The most distinctive residue of this site is a glutamate partway along a target strand. The binder lays one of its own strands beside that strand, so a charged side chain sits where the two backbones pair. The target is the DUF1893 domain-containing protein from a Thermoanaerobacterales bacterium, and the binder is a 64-residue minibinder. Structures and outcomes alike were computed, not measured, so any predicted effect on binding may be mistaken.

Target sequence: MSDLEIATKHLIRHGLSIVIVKKGKIIAEDKGKGISPLLGIIDKLGDELSNASLADKVLGKAAVALSLDVGIKRLYGNIVSENAIDYVNTYGDKNIRIEAETVVPFIKNQNQTDMCPVEKLALKLDNINVIKFELRNFLDDKEKCLT

Starting binder: MIRSVADLTDAQRARLAALTDGRPTNVVRILKPDRPPRYLFYRPRDGGRTHEPLTAEETAEVLA

Modelled complex:
């Protein structure tokens, strides 16, 4: 069973939002919504994520861009947006593996009324360093509003 | 089993290149319960800024 298969099956079996596997072992998992779990894992593990496999409930452009930046080469999403696929086709190498249960034009917000705010933010940006900067500012502003 | 462009035969890669104007893209594997895998290939549009999926007939030609 490949690392990506391990990650995908663990995600589905345990109702998780993200699972990362490397060398046959689960090195991270989370149930949290949105992009924050992935950012937290990147902050904690950094270079350990290189050549890992990732399974996620929802892969939009931001999630894929962050994943490729840390060297993740194999990705599964229950839902994958065409914006994410565009990013892989533009910036990923040809050895990147991407799998999906369902492909959608874009990731929707929780209420299904509009595009996910993180997807909107990433859509207009191509440079990964700009994406990372704007995304962290977006999340910091959100946290300040909740206090 | 096809998981990336590297798993294509030389003939399959040549057909993909012909249908994508020499700019082959990553393969996307569609996995649904109790169904065989399906594959999506894309051609570049807008100078490579966006991508359009190949049709089912074009995809079958690549994989033949």
């Amino acid at each position: 069973m490949s690392d990506l298969e391990i990650a995908t099956k663990h995600l589905i079996r345990h109702g998780l939002s993200i699972v990362i596997v490397k060398k046959g072992k689960i090195i991270a998992e989370d149930k949290g919504k949105g992009i924050s779990p992935l950012l937290g894992i990147i902050d904690k593990l950094g270079d350990e994520l290189s050549n890992a496999s990732l399974a996620d409930k929802v892969l939009g452009k931001a999630a894929v861009a962050l994943s490729l930046d840390v060297g993740i080469k194999r990705l599964y999403g229950n839902i994958v947006s065409e914006n994410a696929i565009d990013y892989v086709n533009t910036y990923g190498d040809k050895n990147i593996r991407i799998e999906a249960e369902t492909v959608v034009p874009f990731i929707k917000n929780q209420n299904q009324t509009d595009m996910c705010p993180v997807e909107k933010l990433a859509l207009k940006l191509d440079n990964i360093n700009v994406i990372k900067f704007e995304l962290r500012n977006f999340l910091d502003d959100k946290e300040k509003c909740l206090t | 089993m096809i998981r990336s462009v590297a798993d294509l035969t030389d003939a399959q890669r040549a057909r993909l290149a012909a249908l994508t104007d020499g700019r082959p893209t990553n393969v996307v594997r569609i996995l649904k319960p109790d169904r065989p895998p399906r594959y999506l290939f894309y051609r570049p549009r807008d100078g490579g800024r966006t991508h359009e999926p190949l049709t089912a007939e074009e995809t079958a030609e690549v994989l033949a």

The glutamate is Glu99 of the target. In the starting model, binder Arg29 formed a salt bridge with it, while the backbone of Arg29 paired with target Ile98 and Ala100. Binder Val28 and Tyr42 covered target Ile85, and the binder loop around Asn26 met the target's Val88 to Lys94. This design was the first reference.

### Ser4Asp and Asn26Phe

This variant put mutations in two binder loops, and a large predicted loss followed. In the reference, Ser4 rested against target Asn95. Asn26 touched Val88 and Lys94, and its side chain hydrogen-bonded to the backbone of Asp93. The variant had no reliably modelled interface, so its new contacts cannot be read. Phe26 could not have replaced the side-chain hydrogen bond, a plausible part of the problem. The reference stayed.

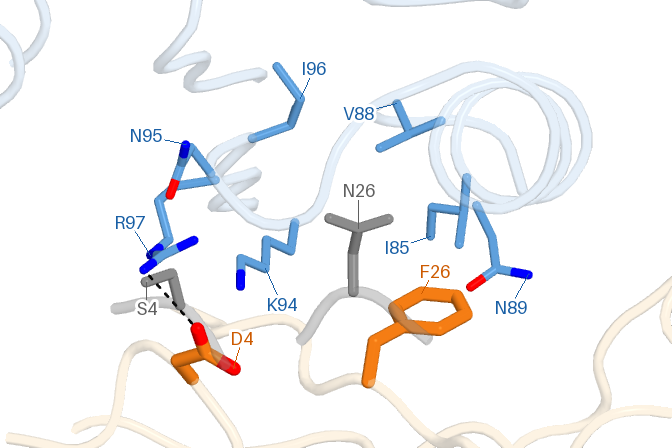
Close-up of Ser4Asp and Asn26Phe, with the old side chains gray, the new ones orange and target residues, including Val88, Asn89, Lys94 and Asn95, blue. Throughout, dashed lines are the polar contacts of just the one model drawn; the text counts only contacts that most of the models share.

### Pro24Ala and Pro33Phe

Changing a loop proline and a strand proline was predicted to be deleterious. Ala24 kept the slight touch on target Lys94 that Pro24 had made, but Phe33 lost the light contact of Pro33 with Glu101. Elsewhere, Asn26 gained a side-chain hydrogen bond to the backbone of Ile96. These small changes do not clearly explain the loss, and the reference was kept.

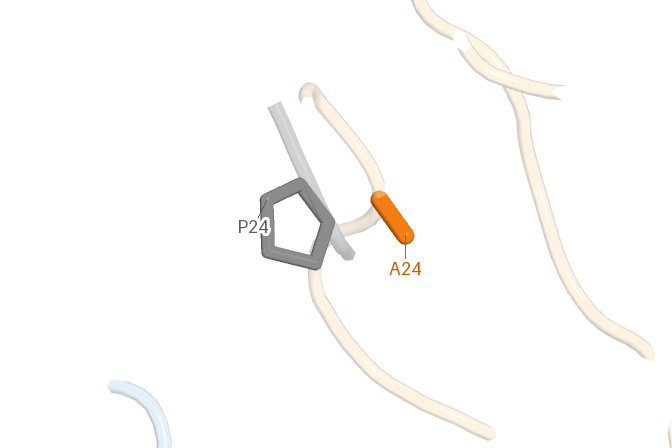
Close-up of Pro24Ala, with no target residue near enough to be drawn.

### Thr25Ser, Asn26Leu and His51Phe

This triple variant ranked far lower than the reference. Thr25 and Asn26 sat in the loop facing target Asn89, while His51, on the third strand, hydrogen-bonded to Asp86 through both backbone and side chain. No trustworthy pose was obtained for the variant. Leu26 and Phe51 both removed polar side chains that had been hydrogen-bonding, which may have contributed, though the three mutations cannot be separated. The starting design remained the reference.

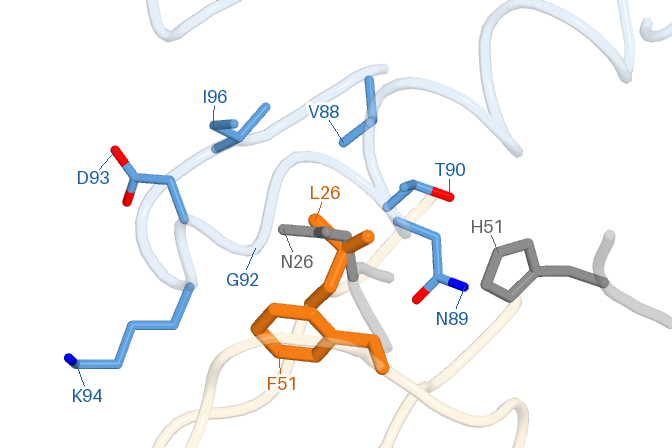
Close-up of Asn26Leu and His51Phe beside target residues including Asn89, Thr90, Asp93 and Lys94.

### Arg3Gln, Ile30Ala and Thr50Pro

The modelled interface deteriorated badly with these three mutations. Loop residue Arg3 had lain against target Arg97 despite the like charges. Ile30, on the first strand, lightly touched Ala100, Glu101 and Val103, and Thr50 grazed Asp86. The variant's placement was too uncertain to show what replaced these contacts. Ala30 offered less hydrophobic surface, one possible factor among three. The reference did not change.

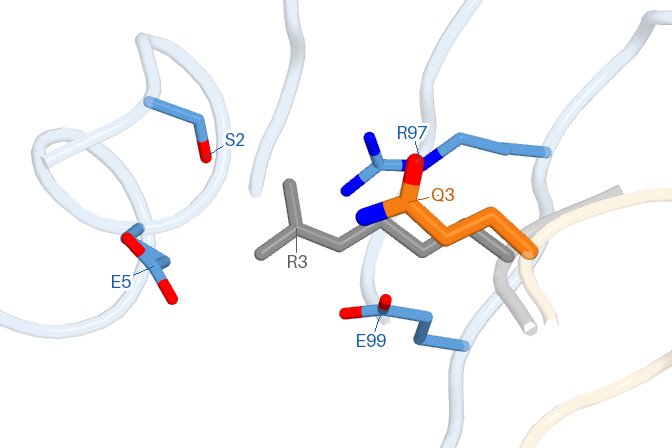
Close-up of Arg3Gln with target Ser2, Glu5, Arg97 and Glu99.

### Asn26Ser, Pro33Leu and Leu40Ile

Together these mutations were predicted to weaken binding. Ser26 kept the backbone hydrogen bond to target Asn89 and added one from its side chain, but lost contact with Val88 and Lys94 and the bond to the Asp93 backbone. Leu33 and Ile40 lost light touches on Glu101 and Val103, and neighboring Thr25 came away from Asn89. The shorter Ser26 side chain probably reached less of the target. The reference was retained.

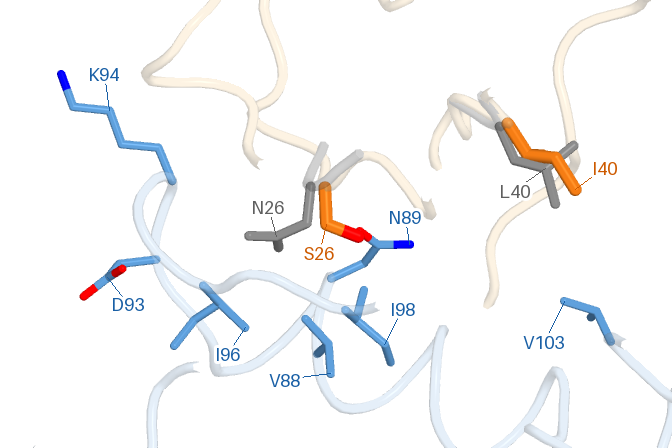
Close-up of Asn26Ser and Leu40Ile with target residues including Val88, Asn89, Asp93 and Val103.

### Ala6Ile and Pro33Ser

This pair brought another predicted loss. In its loop, Ala6 had only grazed target Asn95, whereas the larger Ile6 lay against Arg97. Ser33 lost the slight contact of Pro33 with Glu101. A hydrophobic side chain against a charged one may have been a poor exchange, but the two mutations were not tested apart. The variant was set aside.

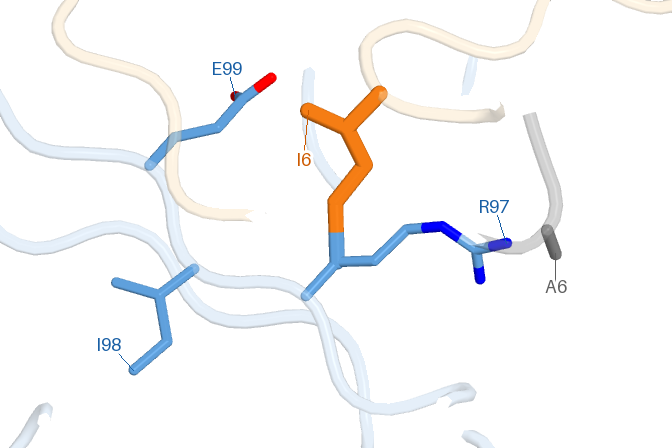
Close-up of Ala6Ile with target Arg97, Ile98 and Glu99, the old binder laid onto the new pose.

### Arg29Ala and Tyr42Phe

With these two strand mutations, the variant ranked lower. Ala29 preserved the backbone pairing with target Ile98 and Ala100 but gave up the salt bridge and side-chain contact with Glu99. Phe42 still covered Ile85, and His51 lost its side-chain hydrogen bond to Asp86. Losing the positive charge opposite Glu99 is a likely contributor. The starting design was still the reference.

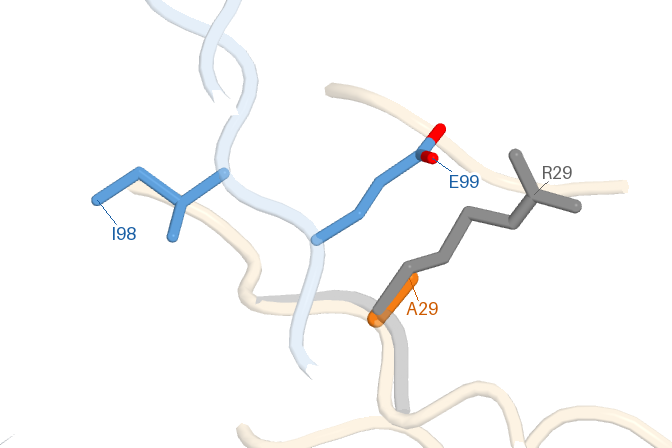
Close-up of Arg29Ala with target Ile98 and Glu99.

### Val28Thr and Ile30Ala

Two first-strand mutations produced a large predicted loss. Val28 had nestled against target Ile85 and Ile98, and Ile30 had lightly touched Ala100, Glu101 and Val103. The model gave no dependable arrangement for the variant. Thr28 is more polar and Ala30 smaller, so both probably suited these largely hydrophobic surroundings less well. The reference was unchanged.

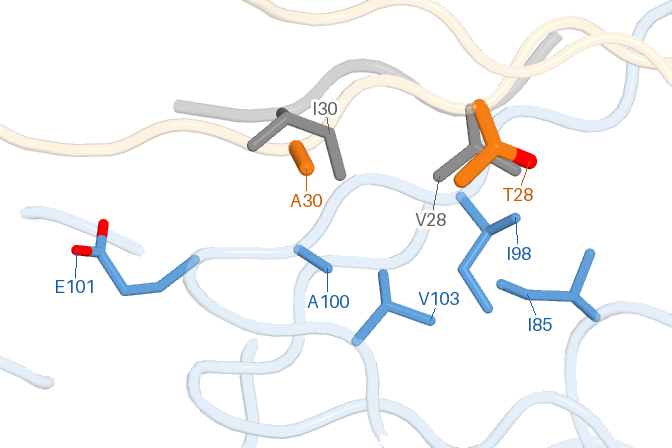
Close-up of Val28Thr and Ile30Ala with target Ile85, Ile98, Ala100, Glu101 and Val103.

### Thr25Phe and Asn26Gln

The loop pair was predicted to be deleterious. Phe25 moved from target Asn89 to Lys94, while Pro24 took up contact with Asn89. Gln26 kept its touch on Val88 and its side-chain bond to the Asp93 backbone, but lost Lys94 and the backbone hydrogen bond to Asn89. The bulky Phe25 may have disturbed the loop, so this result does not isolate the effect of Gln26. Neither mutation was carried forward.

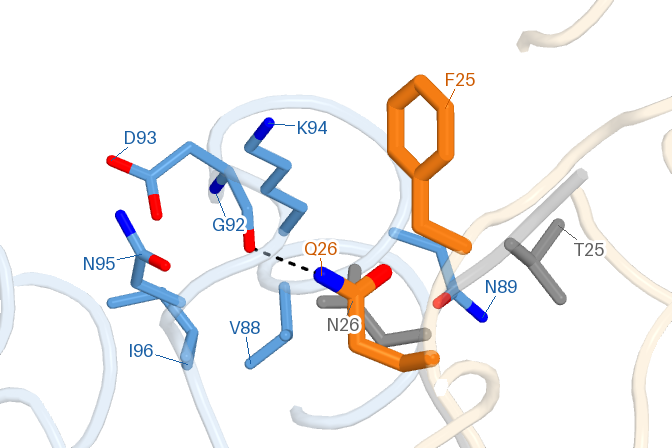
Close-up of Thr25Phe and Asn26Gln with target residues including Val88, Asn89, Asp93 and Lys94.

### Arg29Gln, Leu31Met and Tyr42Ile

Here the predicted loss was large. The reference had Arg29 in a salt bridge with target Glu99, Leu31 against the same glutamate and paired by backbone with Ala100, and Tyr42 over Ile85. The variant's pose was not dependable. Gln29 could not restore the salt bridge because it is uncharged, though the other mutations may also have mattered. The reference stood.

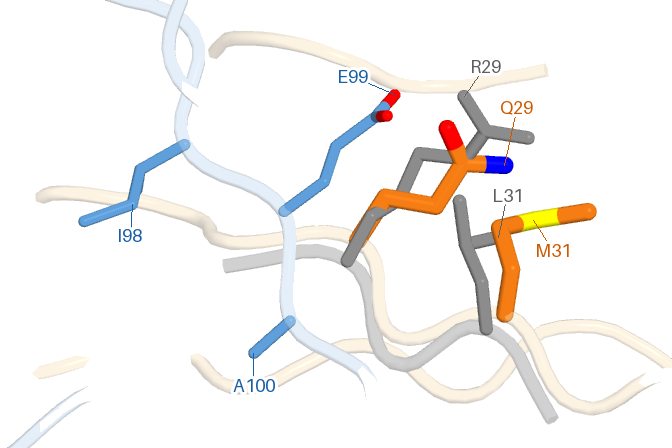
Close-up of Arg29Gln and Leu31Met with target Ile98, Glu99 and Ala100, the variant laid onto the earlier design's pose.

### Ser4Gly, Lys32Met and Tyr42Asp

This variant also ranked far lower. Ser4 had touched target Asn95, the Lys32 side chain had hydrogen-bonded to the backbone of Glu101, and Tyr42 had covered Ile85. No reliable interface remained to compare. Asp42 put a negative charge where an aromatic ring had met Ile85, with target Glu82 nearby, a plausible but unisolated cause. The starting design continued as the reference.

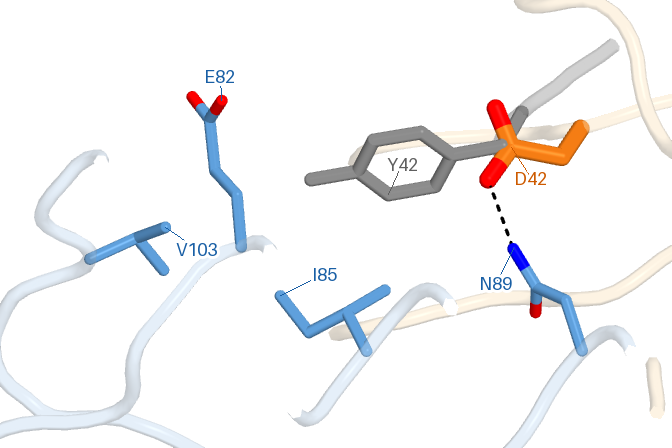
Close-up of Tyr42Asp with target Glu82, Ile85, Asn89 and Val103.

### Val28Ala and Leu40Ile

Trimming Val28 and reshaping Leu40 was predicted to weaken binding. Ala28 only skimmed target Ile85 and Ile98, Ile40 lost its light touch on Val103, and Thr25 came away from Asn89. The smaller Ala28 probably covered less of the hydrophobic patch, but Leu40Ile may have added to the loss. The reference held.

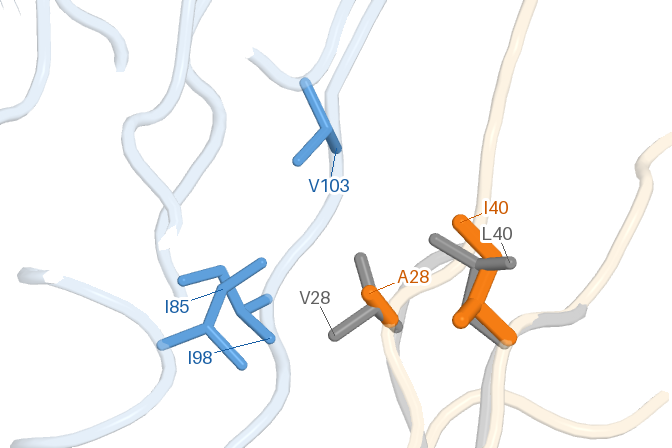
Close-up of Val28Ala and Leu40Ile with target Ile85, Ile98 and Val103.

### Asn26Gln, Val27Leu and Pro53Arg

This combination gave a predicted gain and became the new reference. Gln26 kept its backbone hydrogen bond to target Asn89, and its side chain bonded to the backbones of Gly92 and Asp93. Leu27 touched Ile98 as lightly as Val27 had. On the third strand, Arg53 formed a salt bridge with Glu82, where Pro53 had made no contact. Tyr42 also reached Glu82, though Thr25 lost Asn89. The new opposite-charge pair probably helped, but credit cannot be divided among the mutations.

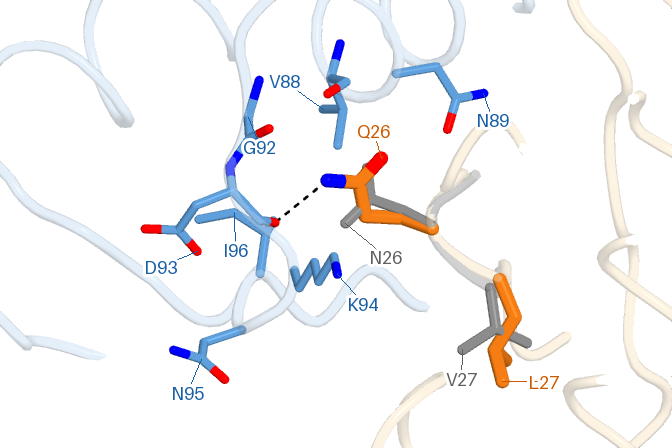
Close-up of Asn26Gln and Val27Leu with target residues including Asn89, Gly92, Asp93 and Ile96.

### Arg29Glu and Leu40Gln

Tested on the new reference, these mutations sharply worsened the modelled interface. Arg29 had paired its charge with target Glu99, and Leu40 had brushed Val103. The variant's contacts could not be read with confidence. Glu29 would have set like charges against each other at Glu99, a likely reason for at least part of the loss. The improved reference was retained.

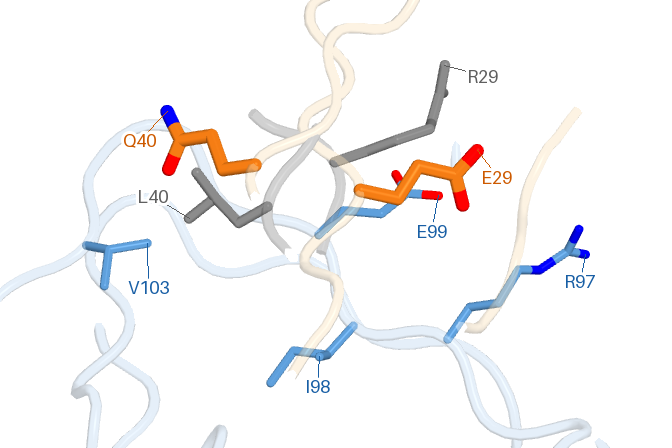
Close-up of Arg29Glu and Leu40Gln with target Arg97, Ile98, Glu99 and Val103.

### Ile2Pro and Ser4Thr

This loop variant ranked higher than the reference and replaced it. Thr4 hydrogen-bonded to target Asn95 and lay against both Asn95 and Arg97, whereas Ser4 had only brushed Arg97. Pro2, like Ile2, made no steady contact. Gln26 gained a side-chain bond to the backbone of Ile96, while Tyr42 touched Glu82 less closely. The slightly larger Thr4, still polar, probably filled its spot better, though any indirect effect of Pro2 remained untested.

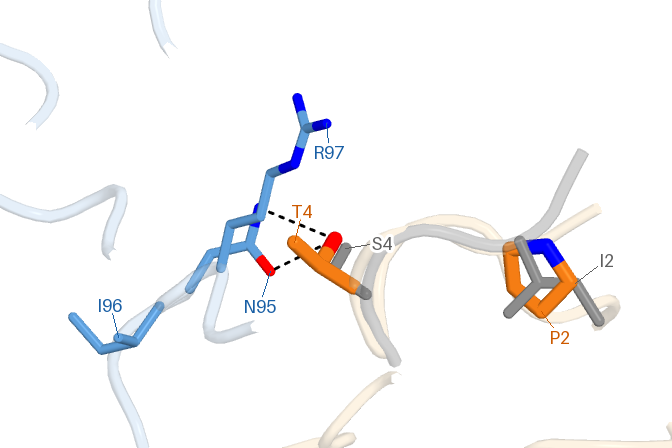
Close-up of Ile2Pro and Ser4Thr with target Asn95, Ile96 and Arg97.

### Leu31Asn, Arg49Tyr and His51Tyr

Against the updated reference, a large loss was predicted. Asn31 exchanged its contact with target Glu99 for a hydrogen bond and kept the backbone pairing with Ala100. Tyr49 lost a light touch on Asp126. Tyr51 lay against Asp86 and Asn89 and bonded to Thr90, but lost the backbone hydrogen bond to Asp86. Several contacts were therefore replaced, and they do not explain so large a drop. The reference remained in place.

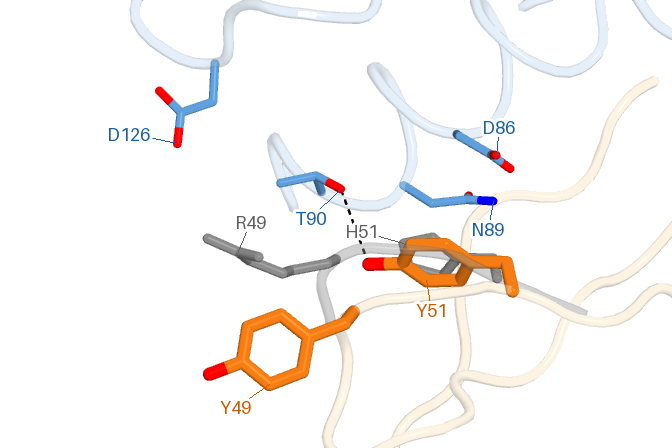
Close-up of Arg49Tyr and His51Tyr with target Asp86, Asn89, Thr90 and Asp126.

### Ile30Glu and Leu31Phe

The last variant was predicted to be strongly deleterious. Glu30 contacted target Thr102 and Val103 and hydrogen-bonded to the Val103 backbone, while Phe31 kept the contacts of Leu31 with Glu99 and Ala100. However, Thr4 lost Asn95, Arg29 lost its backbone bond to Ile98, and Lys32 lost the Glu101 backbone. A negative charge near Glu101 may have unsettled the strand, but Phe31 could also have contributed. The reference was not replaced.

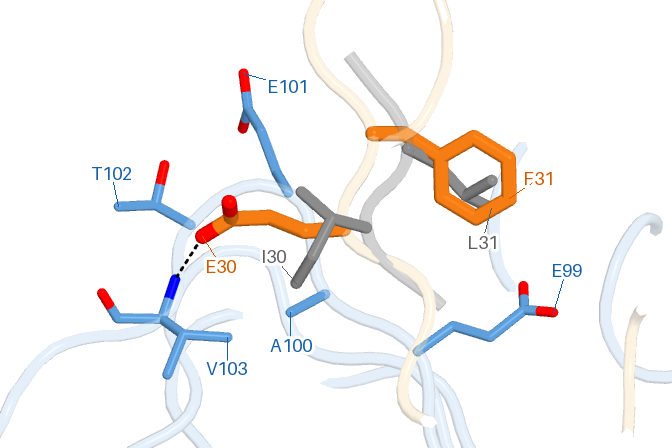
Close-up of Ile30Glu and Leu31Phe with target Glu99, Ala100, Glu101, Thr102 and Val103.

### The final design and what this target wants

The best design was the Ile2Pro and Ser4Thr variant, which also carried Asn26Gln, Val27Leu and Pro53Arg. It ranked far higher than the starting design.

Final binder: MPRTVADLTDAQRARLAALTDGRPTQLVRILKPDRPPRYLFYRPRDGGRTHERLTAEETAEVLA

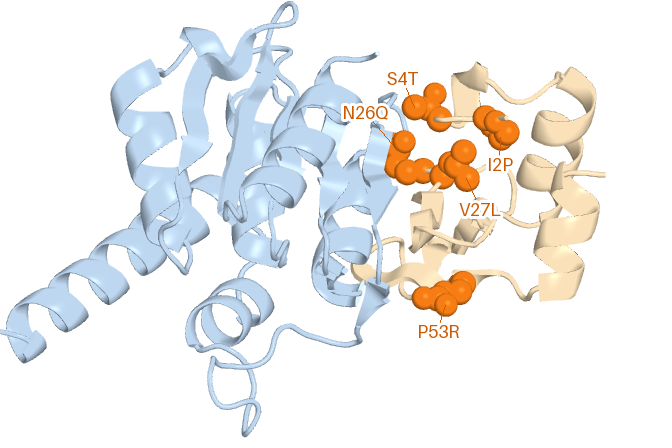
The whole final complex, with the target pale blue, the binder pale orange and the side chains that differ from the start shown as orange spheres.

The predictions favored a positively charged residue at binder position 29, opposite target Glu99. Alanine, glutamine and glutamate there all accompanied losses, always alongside other mutations. Nearby, they favored keeping Val28 against Ile85 and Ile98, Ile30 beside the end of the target strand, and Leu31 against Glu99. Smaller or more polar replacements at 28 and 30 fared worse, as did every change at 31, even one that kept its contacts. Tyr42 over Ile85 and His51 beside Asp86 and Asn89 were also best left alone, though neither was tested singly.

In the loops, position 4 favored a small polar side chain that could reach Asn95; threonine was part of a gain, while aspartate and glycine appeared in losing variants. Position 26 favored a polar side chain long enough to bond to the target backbone between Gly92 and Ile96. Glutamine did this in the final design, yet it also appeared in a losing variant beside Phe25, so its neighbors matter. At position 53, arginine offered a promising partner for Glu82.

The predictions advised against negative charge facing Glu99 or near Glu101, hydrophobic replacements at position 26, and trimming the side chains that cover Ile85 and Ile98. Most of these lessons come from combined mutations, so they are best treated as guides to test one at a time.